# Antibody substitutions at a thioredoxin surface

The target is a thioredoxin from Cyanobacteriota, a member of a family of small redox proteins.

Target sequence: MVLSLNERSFKQEVLEATTPVLVNFWAPWCGICLLINPVLKGFEAEWGETVKIVGINADQTLKLASTYRIATLPTLILFDGGSIIHRIEGFQGRDDLTRELRSLLLTTQKSHSYSQLQPAINS

The binder is an antibody Fv, with each chain numbered sequentially rather than by an antibody convention.

Starting design: VH: QVQLVQSGAEVKKPGASVKVSCKASGYTFTDYAISWVRQAPGQGLEWMGWIIPEIGFTNYAQKLQGRVTMTTDTSTSTAYMELRSLRSDDTAVYYCARYPLWTPTRLDLWGRGTLVTVSS VL: DIQMTQSPSSVSASVGDRVTITCRASQGSEYSLAWYQQKPGKAPKLLIYAADKLQSGVPSRFSGSGSGTDFTLTISSLQPEDFATYYCQQFYKGRFTFGGGTKVEIK

Structure prediction before any mutation:
Amino acid sequence: MVLSLNERSFKQEVLEATTPVLVNFWAPWCGICLLINPVLKGFEAEWGETVKIVGINADQTLKLASTYRIATLPTLILFDGGSIIHRIEGFQGRDDLTRELRSLLLTTQKSHSYSQLQPAINS
Amino acid sequence: QVQLVQSGAEVKKPGASVKVSCKASGYTFTDYAISWVRQAPGQGLEWMGWIIPEIGFTNYAQKLQGRVTMTTDTSTSTAYMELRSLRSDDTAVYYCARYPLWTPTRLDLWGRGTLVTVSS
Amino acid sequence: DIQMTQSPSSVSASVGDRVTITCRASQGSEYSLAWYQQKPGKAPKLLIYAADKLQSGVPSRFSGSGSGTDFTLTISSLQPEDFATYYCQQFYKGRFTFGGGTKVEIK
């Protein structure tokens, strides 16, 4: 099970994080939220050192669910530097989710690994 | 070809149990949840619960909690609904219906119904 | 469970009439709002899902609309095969709830 957050820890663990954070909004009554847990655990094992993956129980965090317009579950939102980079909702099965997540995480990893200041040889 | 085939009508006495089957064919059974809906004579539709076949996850209507059990056998693509401690007001047509797990929720395929009559 | 209020409970109409049926859901969203048609002795049949999406094979004279708590099923020009009972349905926090039904009858 990925780390579960609440409204009090969200700012520190998501908005102020120094790495990108993939947030999974779920609820205990959401059957398909259970079906994707193995996918999320697999990505946590592979990517957890470069992208933080956390869960939020939408039933216990109504202000956050309202703020981020969570209309369906599960909804996954990638935050980077406190900003929303991408939302995933309405995917068609675990394979579809896996493909979308892999593409998103690879793109995010490349964005974080570019841009080193070069020693100045120019102005 | 795509269908849900339910077991035949049943007559029961108060206090007995009934188990209705719903066999799916023509589609991938584990891509859908199975919902059970009943309809008393002359009345509207009443949702009873649903099950996700792959993991056995269930959710039951509050008024039926403790009296109903829903199961599946994925090797035969069959769902079952058992209702215990029957009362005369459980007389109804019992439908199974599927809803897709991965797209907007809707009951897009229904069985023809199973009449369960509870009388002394 | 949520409350679903469907009105009217019955409607008398002629072939060719526009028929409007309303459904008020105390909770939920348009994403999970659906409409069904049921003829006597038959299982219900899905017409509309996600409030306004037409199910495959359903005639285009059926349409749905609404958001928040108020939803409408419209039959733009009633046909002889449309005399039936219609139900709305919401799915909220893992639970289905049906409206009480609207019987559309020949005037």

The target site is largely hydrophobic. Helices supply Gly31, Ile32, Leu34, Leu35, Ile36 and the charged Asp59 and Arg94, while loops supply Pro28, Trp29, Cys30, Leu73 and Phe91 through Gly93. All structures and binding effects here are predicted by computation, not measured. Each variant is built on, and compared with, the best design so far.

## Heavy Glu54→Phe and light Tyr31→Trp

Heavy Glu54, in CDR-H2, touches target Leu35 and forms a salt bridge with target Arg94. Light Tyr31 makes no consistent target contact. The predicted effect is strongly negative, and the starting design stays. No reliable binding pose emerges. Phenylalanine cannot form the salt bridge, a plausible cost, though the bulkier tryptophan may contribute.

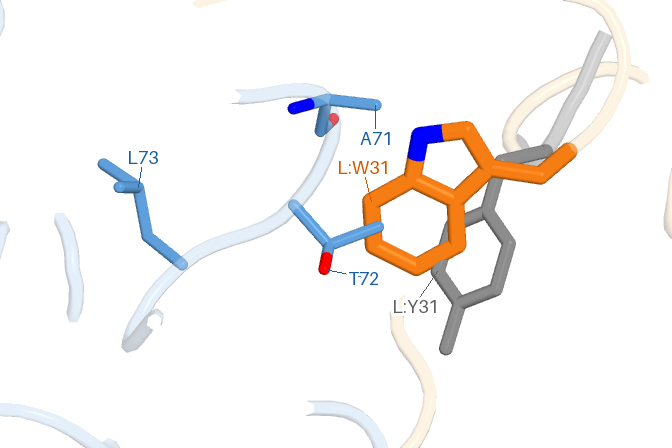
Light Tyr31→Trp, overlaid on the earlier pose near target Ala71, Thr72 and Leu73, with the old side chain gray, the new one orange and the target blue. Dashes in these pictures mark polar contacts in a single prediction; a bond that most other predictions lack is treated as absent in the text.

## Heavy Glu54→Gly and Leu101→Ile

The Arg94 partner, Glu54, changes together with CDR-H3 Leu101, which rests against target Ile32. The calculation strongly disfavors the pair and cannot place the antibody with confidence. Glycine removes the charge, while isoleucine moves a branch closer to the backbone. Either could disturb the fit.

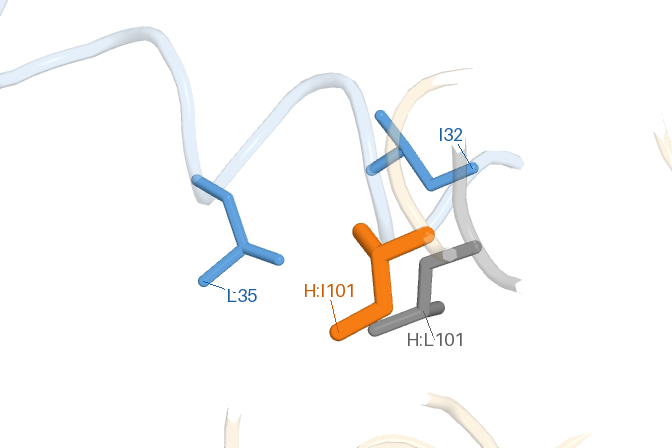
Heavy Leu101→Ile beside target Ile32 and Leu35.

## Heavy Ile55→Tyr and Leu101→Ile

Ile55 lies against target Leu34 and Leu35, and Leu101 against target Ile32. Again the predicted effect is strongly negative, with the pose uncertain. Both new side chains can make hydrophobic contacts, so shape may matter more than greasiness along this helix.

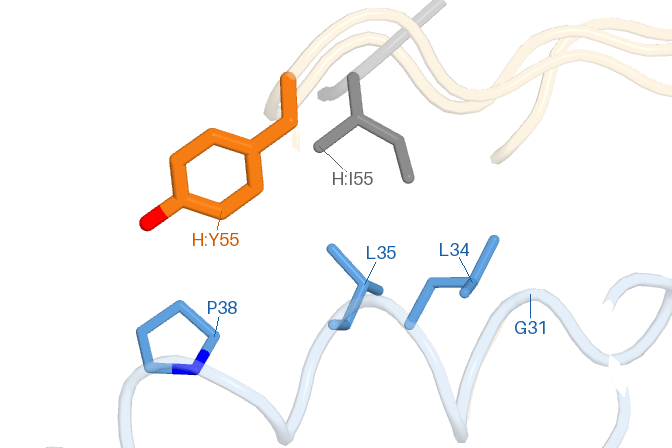
Heavy Ile55→Tyr with target Gly31, Leu34, Leu35 and Pro38.

## Heavy Phe57→Pro and Leu101→Thr

Phe57 covers target Gly31 and Leu34, next to the Ile32 that Leu101 touches. This variant is heavily disfavored and yields no dependable complex. Proline removes the aromatic face and constrains the backbone, and threonine is smaller and more polar than leucine. Together they probably strip away hydrophobic packing.

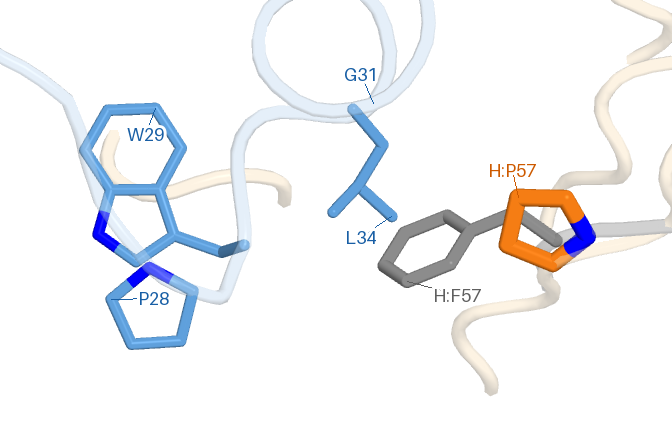
Heavy Phe57→Pro, overlaid on the earlier pose beside target Pro28, Trp29, Gly31 and Leu34.

## Heavy Ile52→Val and light Ser29→Glu

Heavy Ile52 sits against target Gly31, while light Ser29 has no lasting contact. The calculation strongly disfavors the combination, leaving its binding mode unresolved. Because glycine has no side chain, the binder must reach in to meet it, and valine may fall short. The added charge could also matter.

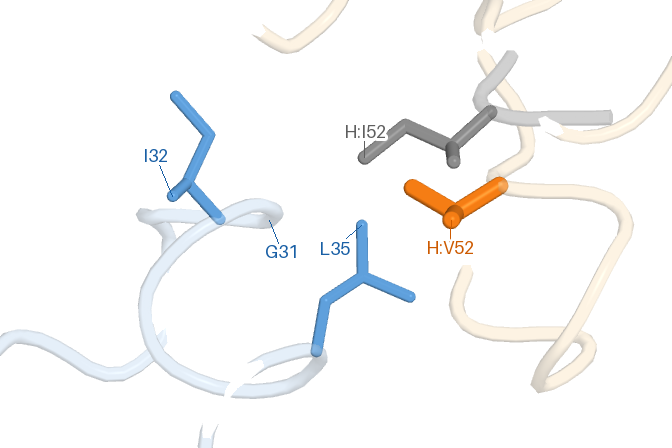
Heavy Ile52→Val near target Gly31, Ile32 and Leu35.

## Heavy Ile52→Val and Thr103→Gly

The same substitution opposite target Gly31 now accompanies one at Thr103, which only grazes target Gln92. A large negative effect is predicted, without a trustworthy pose. The repeat casts suspicion on valine without isolating it, since glycine could loosen CDR-H3.

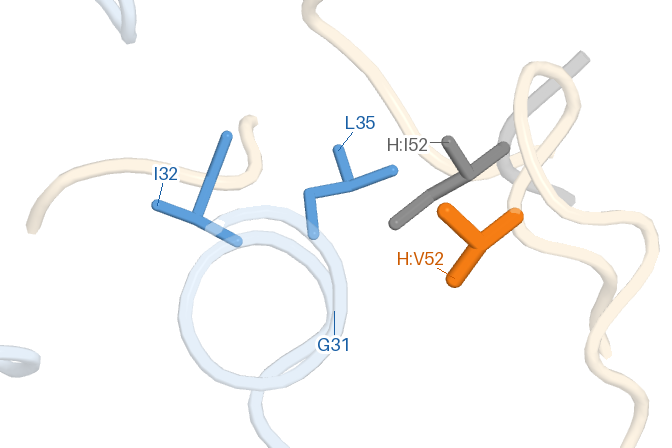
Heavy Ile52→Val with target Gly31, Ile32 and Leu35.

## Heavy Glu54→Asp and Ile55→Val

These neighbors both touch target Leu35, with Glu54 also reaching target Arg94 and Ile55 target Leu34. The variant is strongly disfavored by the calculation and has no convincing docked position. Each substitution keeps the chemistry but removes one carbon, suggesting that reach matters at one or both positions.

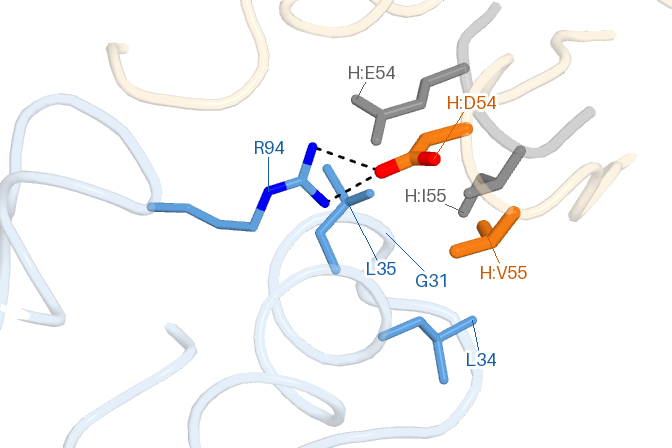
Heavy Glu54→Asp and Ile55→Val facing target Gly31, Leu34, Leu35 and Arg94.

## Heavy Ile55→Leu and Trp102→Leu

Ile55 meets target Leu34 and Leu35. Trp102 spans target Ile32, Leu35, Ile36 and the stretch from Phe91 to Arg94. The predicted effect is sharply negative, and the model finds no credible pose. Leucine is probably too small to bridge helix and loop as the indole ring does, though the reshaped position 55 may share the blame.

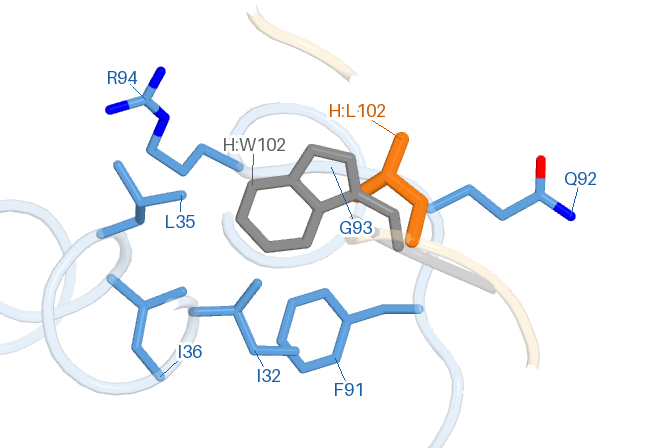
Heavy Trp102→Leu, overlaid on the earlier pose among target Ile32, Leu35, Ile36 and Phe91 through Arg94.

## Heavy Thr103→Ser and light Phe96→Trp

Heavy Thr103 brushes target Gln92, and light Phe96 has no regular target contact. The predicted effect is positive, so both substitutions carry forward in the best design so far.

Ser103 hydrogen-bonds to Gln92, as does the backbone of heavy Trp102. Dropping threonine's methyl group while keeping its hydroxyl may let the loop settle against this polar residue. Light Trp96 still makes no consistent contact, but an indirect contribution cannot be excluded.

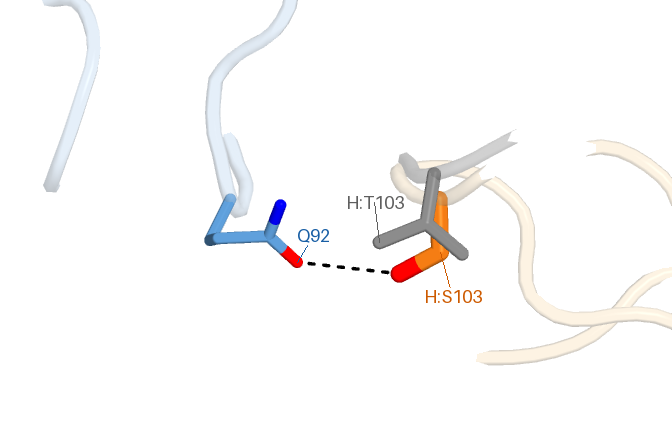
Heavy Thr103→Ser beside target Gln92.

## Heavy Phe57→Asn and light Tyr31→Val

In the updated design, heavy Phe57 touches target Trp29, Gly31 and Leu34, and light Tyr31 touches target Thr72. The calculation disfavors this variant, and neither substitution is kept.

Asn57 retains only Leu34, and Val31 loses steady contact. Heavy Trp50 picks up target Trp29, but heavy Leu101 leaves Ile32, heavy Trp102 stops packing against Gln92, and the salt bridge from light Lys93 to target Asp59 disappears. Removing two aromatic rings seems to shift the wider interface.

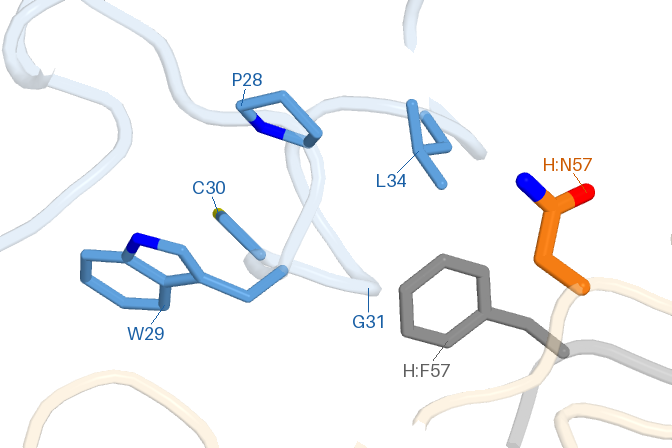
Heavy Phe57→Asn with target Pro28, Trp29, Cys30, Gly31 and Leu34.

## Heavy Ile52→Leu and Leu101→Phe

Ile52 and Leu101 contact the adjacent target residues Gly31 and Ile32. Here the predicted effect is strongly negative, and no pose is well supported. Both replacements are hydrophobic, so altered branching or extra bulk may spoil a close fit.

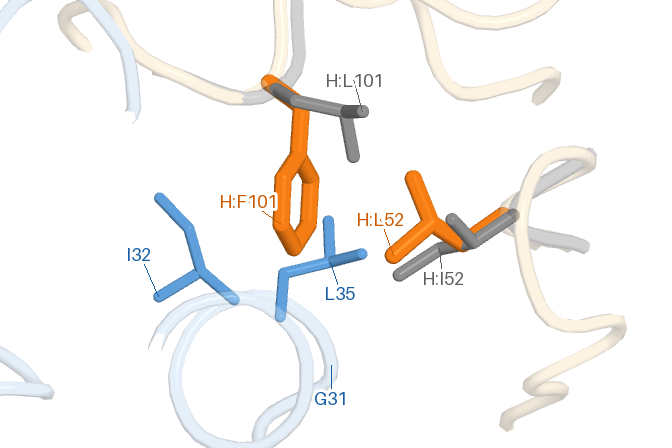
Heavy Ile52→Leu and Leu101→Phe around target Gly31, Ile32 and Leu35.

## Light Phe91→Leu and Gly94→Leu

Both CDR-L3 residues make only glancing contact with target Trp29. The pair is strongly disfavored, and the antibody's placement becomes unreliable. Such faint contacts do not explain the loss, which might reflect a change in loop shape.

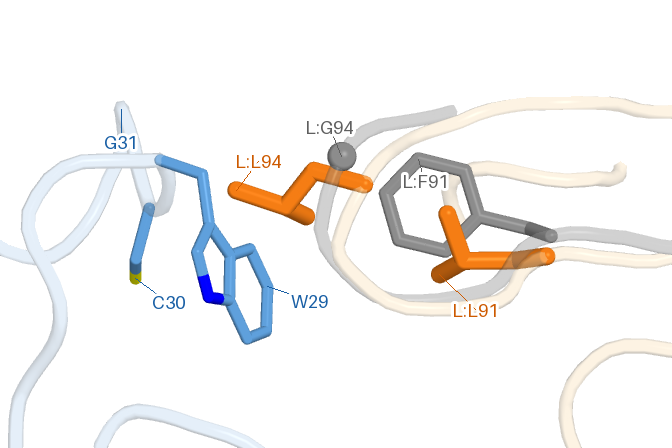
Light Phe91→Leu and Gly94→Leu, overlaid on the earlier pose near target Trp29, Cys30 and Gly31.

## Heavy Trp102→Thr and Ser103→Gly

Trp102 packs between the target's Ile32 helix and Phe91 loop, and both its backbone and Ser103 hydrogen-bond to target Gln92. The calculation strongly disfavors this variant and offers no reliable complex. Losing the broad ring and the neighboring hydroxyl together probably leaves CDR-H3 with little grip.

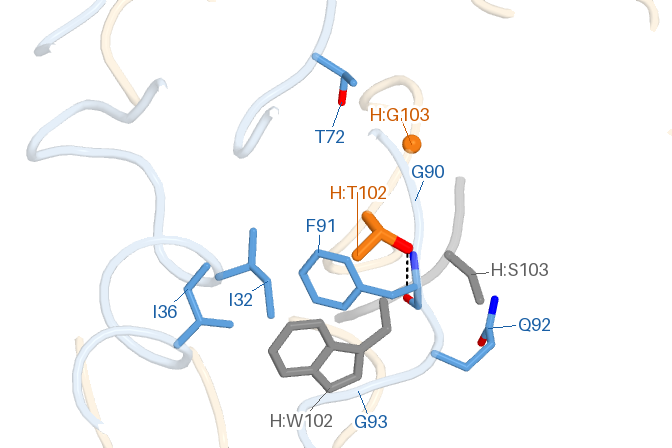
Heavy Trp102→Thr and Ser103→Gly with target Ile32, Ile36, Thr72 and Gly90 through Gly93.

## Heavy Leu107→Phe and light Gly94→Glu

Heavy Leu107 makes no persistent target contact, and light Gly94 just skims target Trp29. This pair is favored by the calculation and joins the earlier two substitutions in the best design so far.

Glu94 packs against target Trp29 and Cys30, and heavy Phe57 also gains Cys30. Meanwhile, heavy Glu54 loses its Leu35 contact and the heavy Trp102 backbone loses its hydrogen bond to Gln92. Glutamate's unbranched stem may fill space beside Trp29 while leaving its charge exposed. Bulk alone seems an inadequate explanation, since the variant with leucine here fared poorly. Phe107 has no steady target contact but could help indirectly.

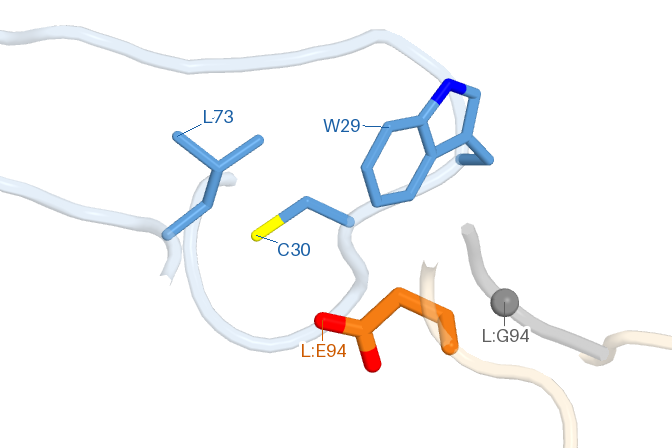
Light Gly94→Glu beside target Trp29, Cys30 and Leu73.

## Heavy Glu54→Tyr and Phe57→Ser

Glu54 retains its salt bridge to target Arg94, and Phe57 now covers target Trp29, Cys30, Gly31 and Leu34. The predicted effect is strongly negative, with no clear pose. CDR-H2 gives up both a charge pair and a broad packing surface, and either loss could be responsible.

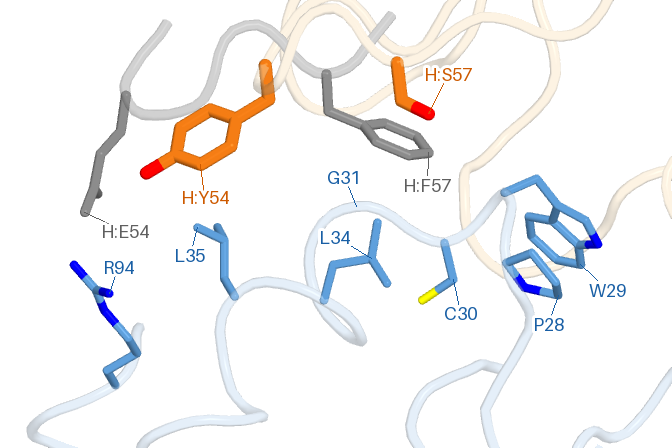
Heavy Glu54→Tyr and Phe57→Ser with target Pro28 through Gly31, Leu34, Leu35 and Arg94.

## Heavy Glu54→Arg and light Lys93→Tyr

Heavy Glu54 pairs with target Arg94, while light Lys93 lies against target Trp29 and pairs with target Asp59. The calculation strongly disfavors the variant and cannot settle on a pose. Arginine would face a like charge and tyrosine cannot form a salt bridge, so both charge pairs are presumably lost.

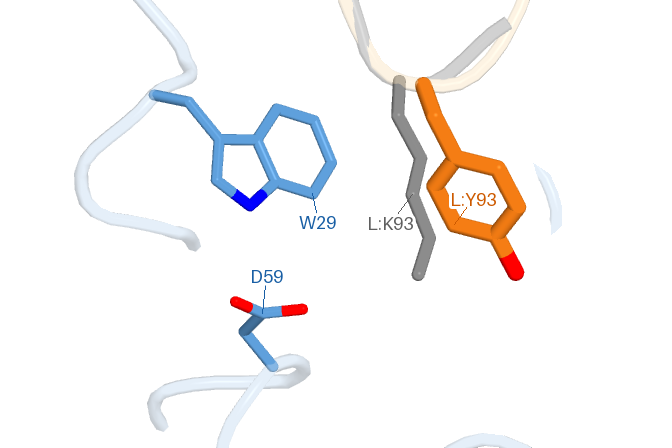
Light Lys93→Tyr, overlaid on the earlier pose beside target Trp29 and Asp59.

## The resulting design

The best design overall carries heavy Thr103→Ser and Leu107→Phe with light Gly94→Glu and Phe96→Trp. It is strongly favored over the start by the calculation, although confidence in its predicted interface is only moderate.

Final design: VH: QVQLVQSGAEVKKPGASVKVSCKASGYTFTDYAISWVRQAPGQGLEWMGWIIPEIGFTNYAQKLQGRVTMTTDTSTSTAYMELRSLRSDDTAVYYCARYPLWSPTRFDLWGRGTLVTVSS VL: DIQMTQSPSSVSASVGDRVTITCRASQGSEYSLAWYQQKPGKAPKLLIYAADKLQSGVPSRFSGSGSGTDFTLTISSLQPEDFATYYCQQFYKERWTFGGGTKVEIK

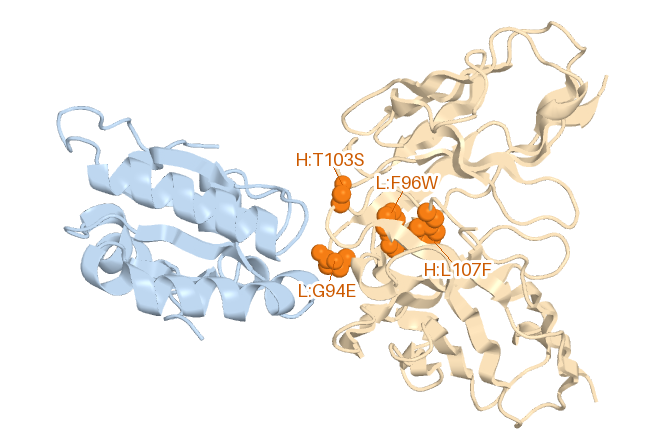
The final complex, with the target pale blue, the binder pale orange and side chains that differ from the start shown as orange spheres.

## What this target wants

The predictions favor a closely fitted hydrophobic center. Heavy Trp102 supplies a broad ring between the target's helix and loop, and heavy Phe57 covers target Trp29 through Gly31 and Leu34. Heavy Ile52, Ile55 and Leu101 provide medium-sized aliphatic side chains that meet around target Leu35. Two salt bridges flank this center: heavy Glu54 with target Arg94, and light Lys93 with target Asp59.

The predicted gains come with changes at the margins, including a small hydroxyl side chain at heavy 103 near target Gln92 and glutamate at light 94 against target Trp29 and Cys30. Each arrived with a larger aromatic residue lacking steady target contact, so individual credit remains uncertain.

The calculations argue against shrinking the central aromatics, removing or reversing the flanking charges, and assuming that similar aliphatic residues are interchangeable. Because substitutions were always paired, these are patterns across variants rather than proof about any single residue.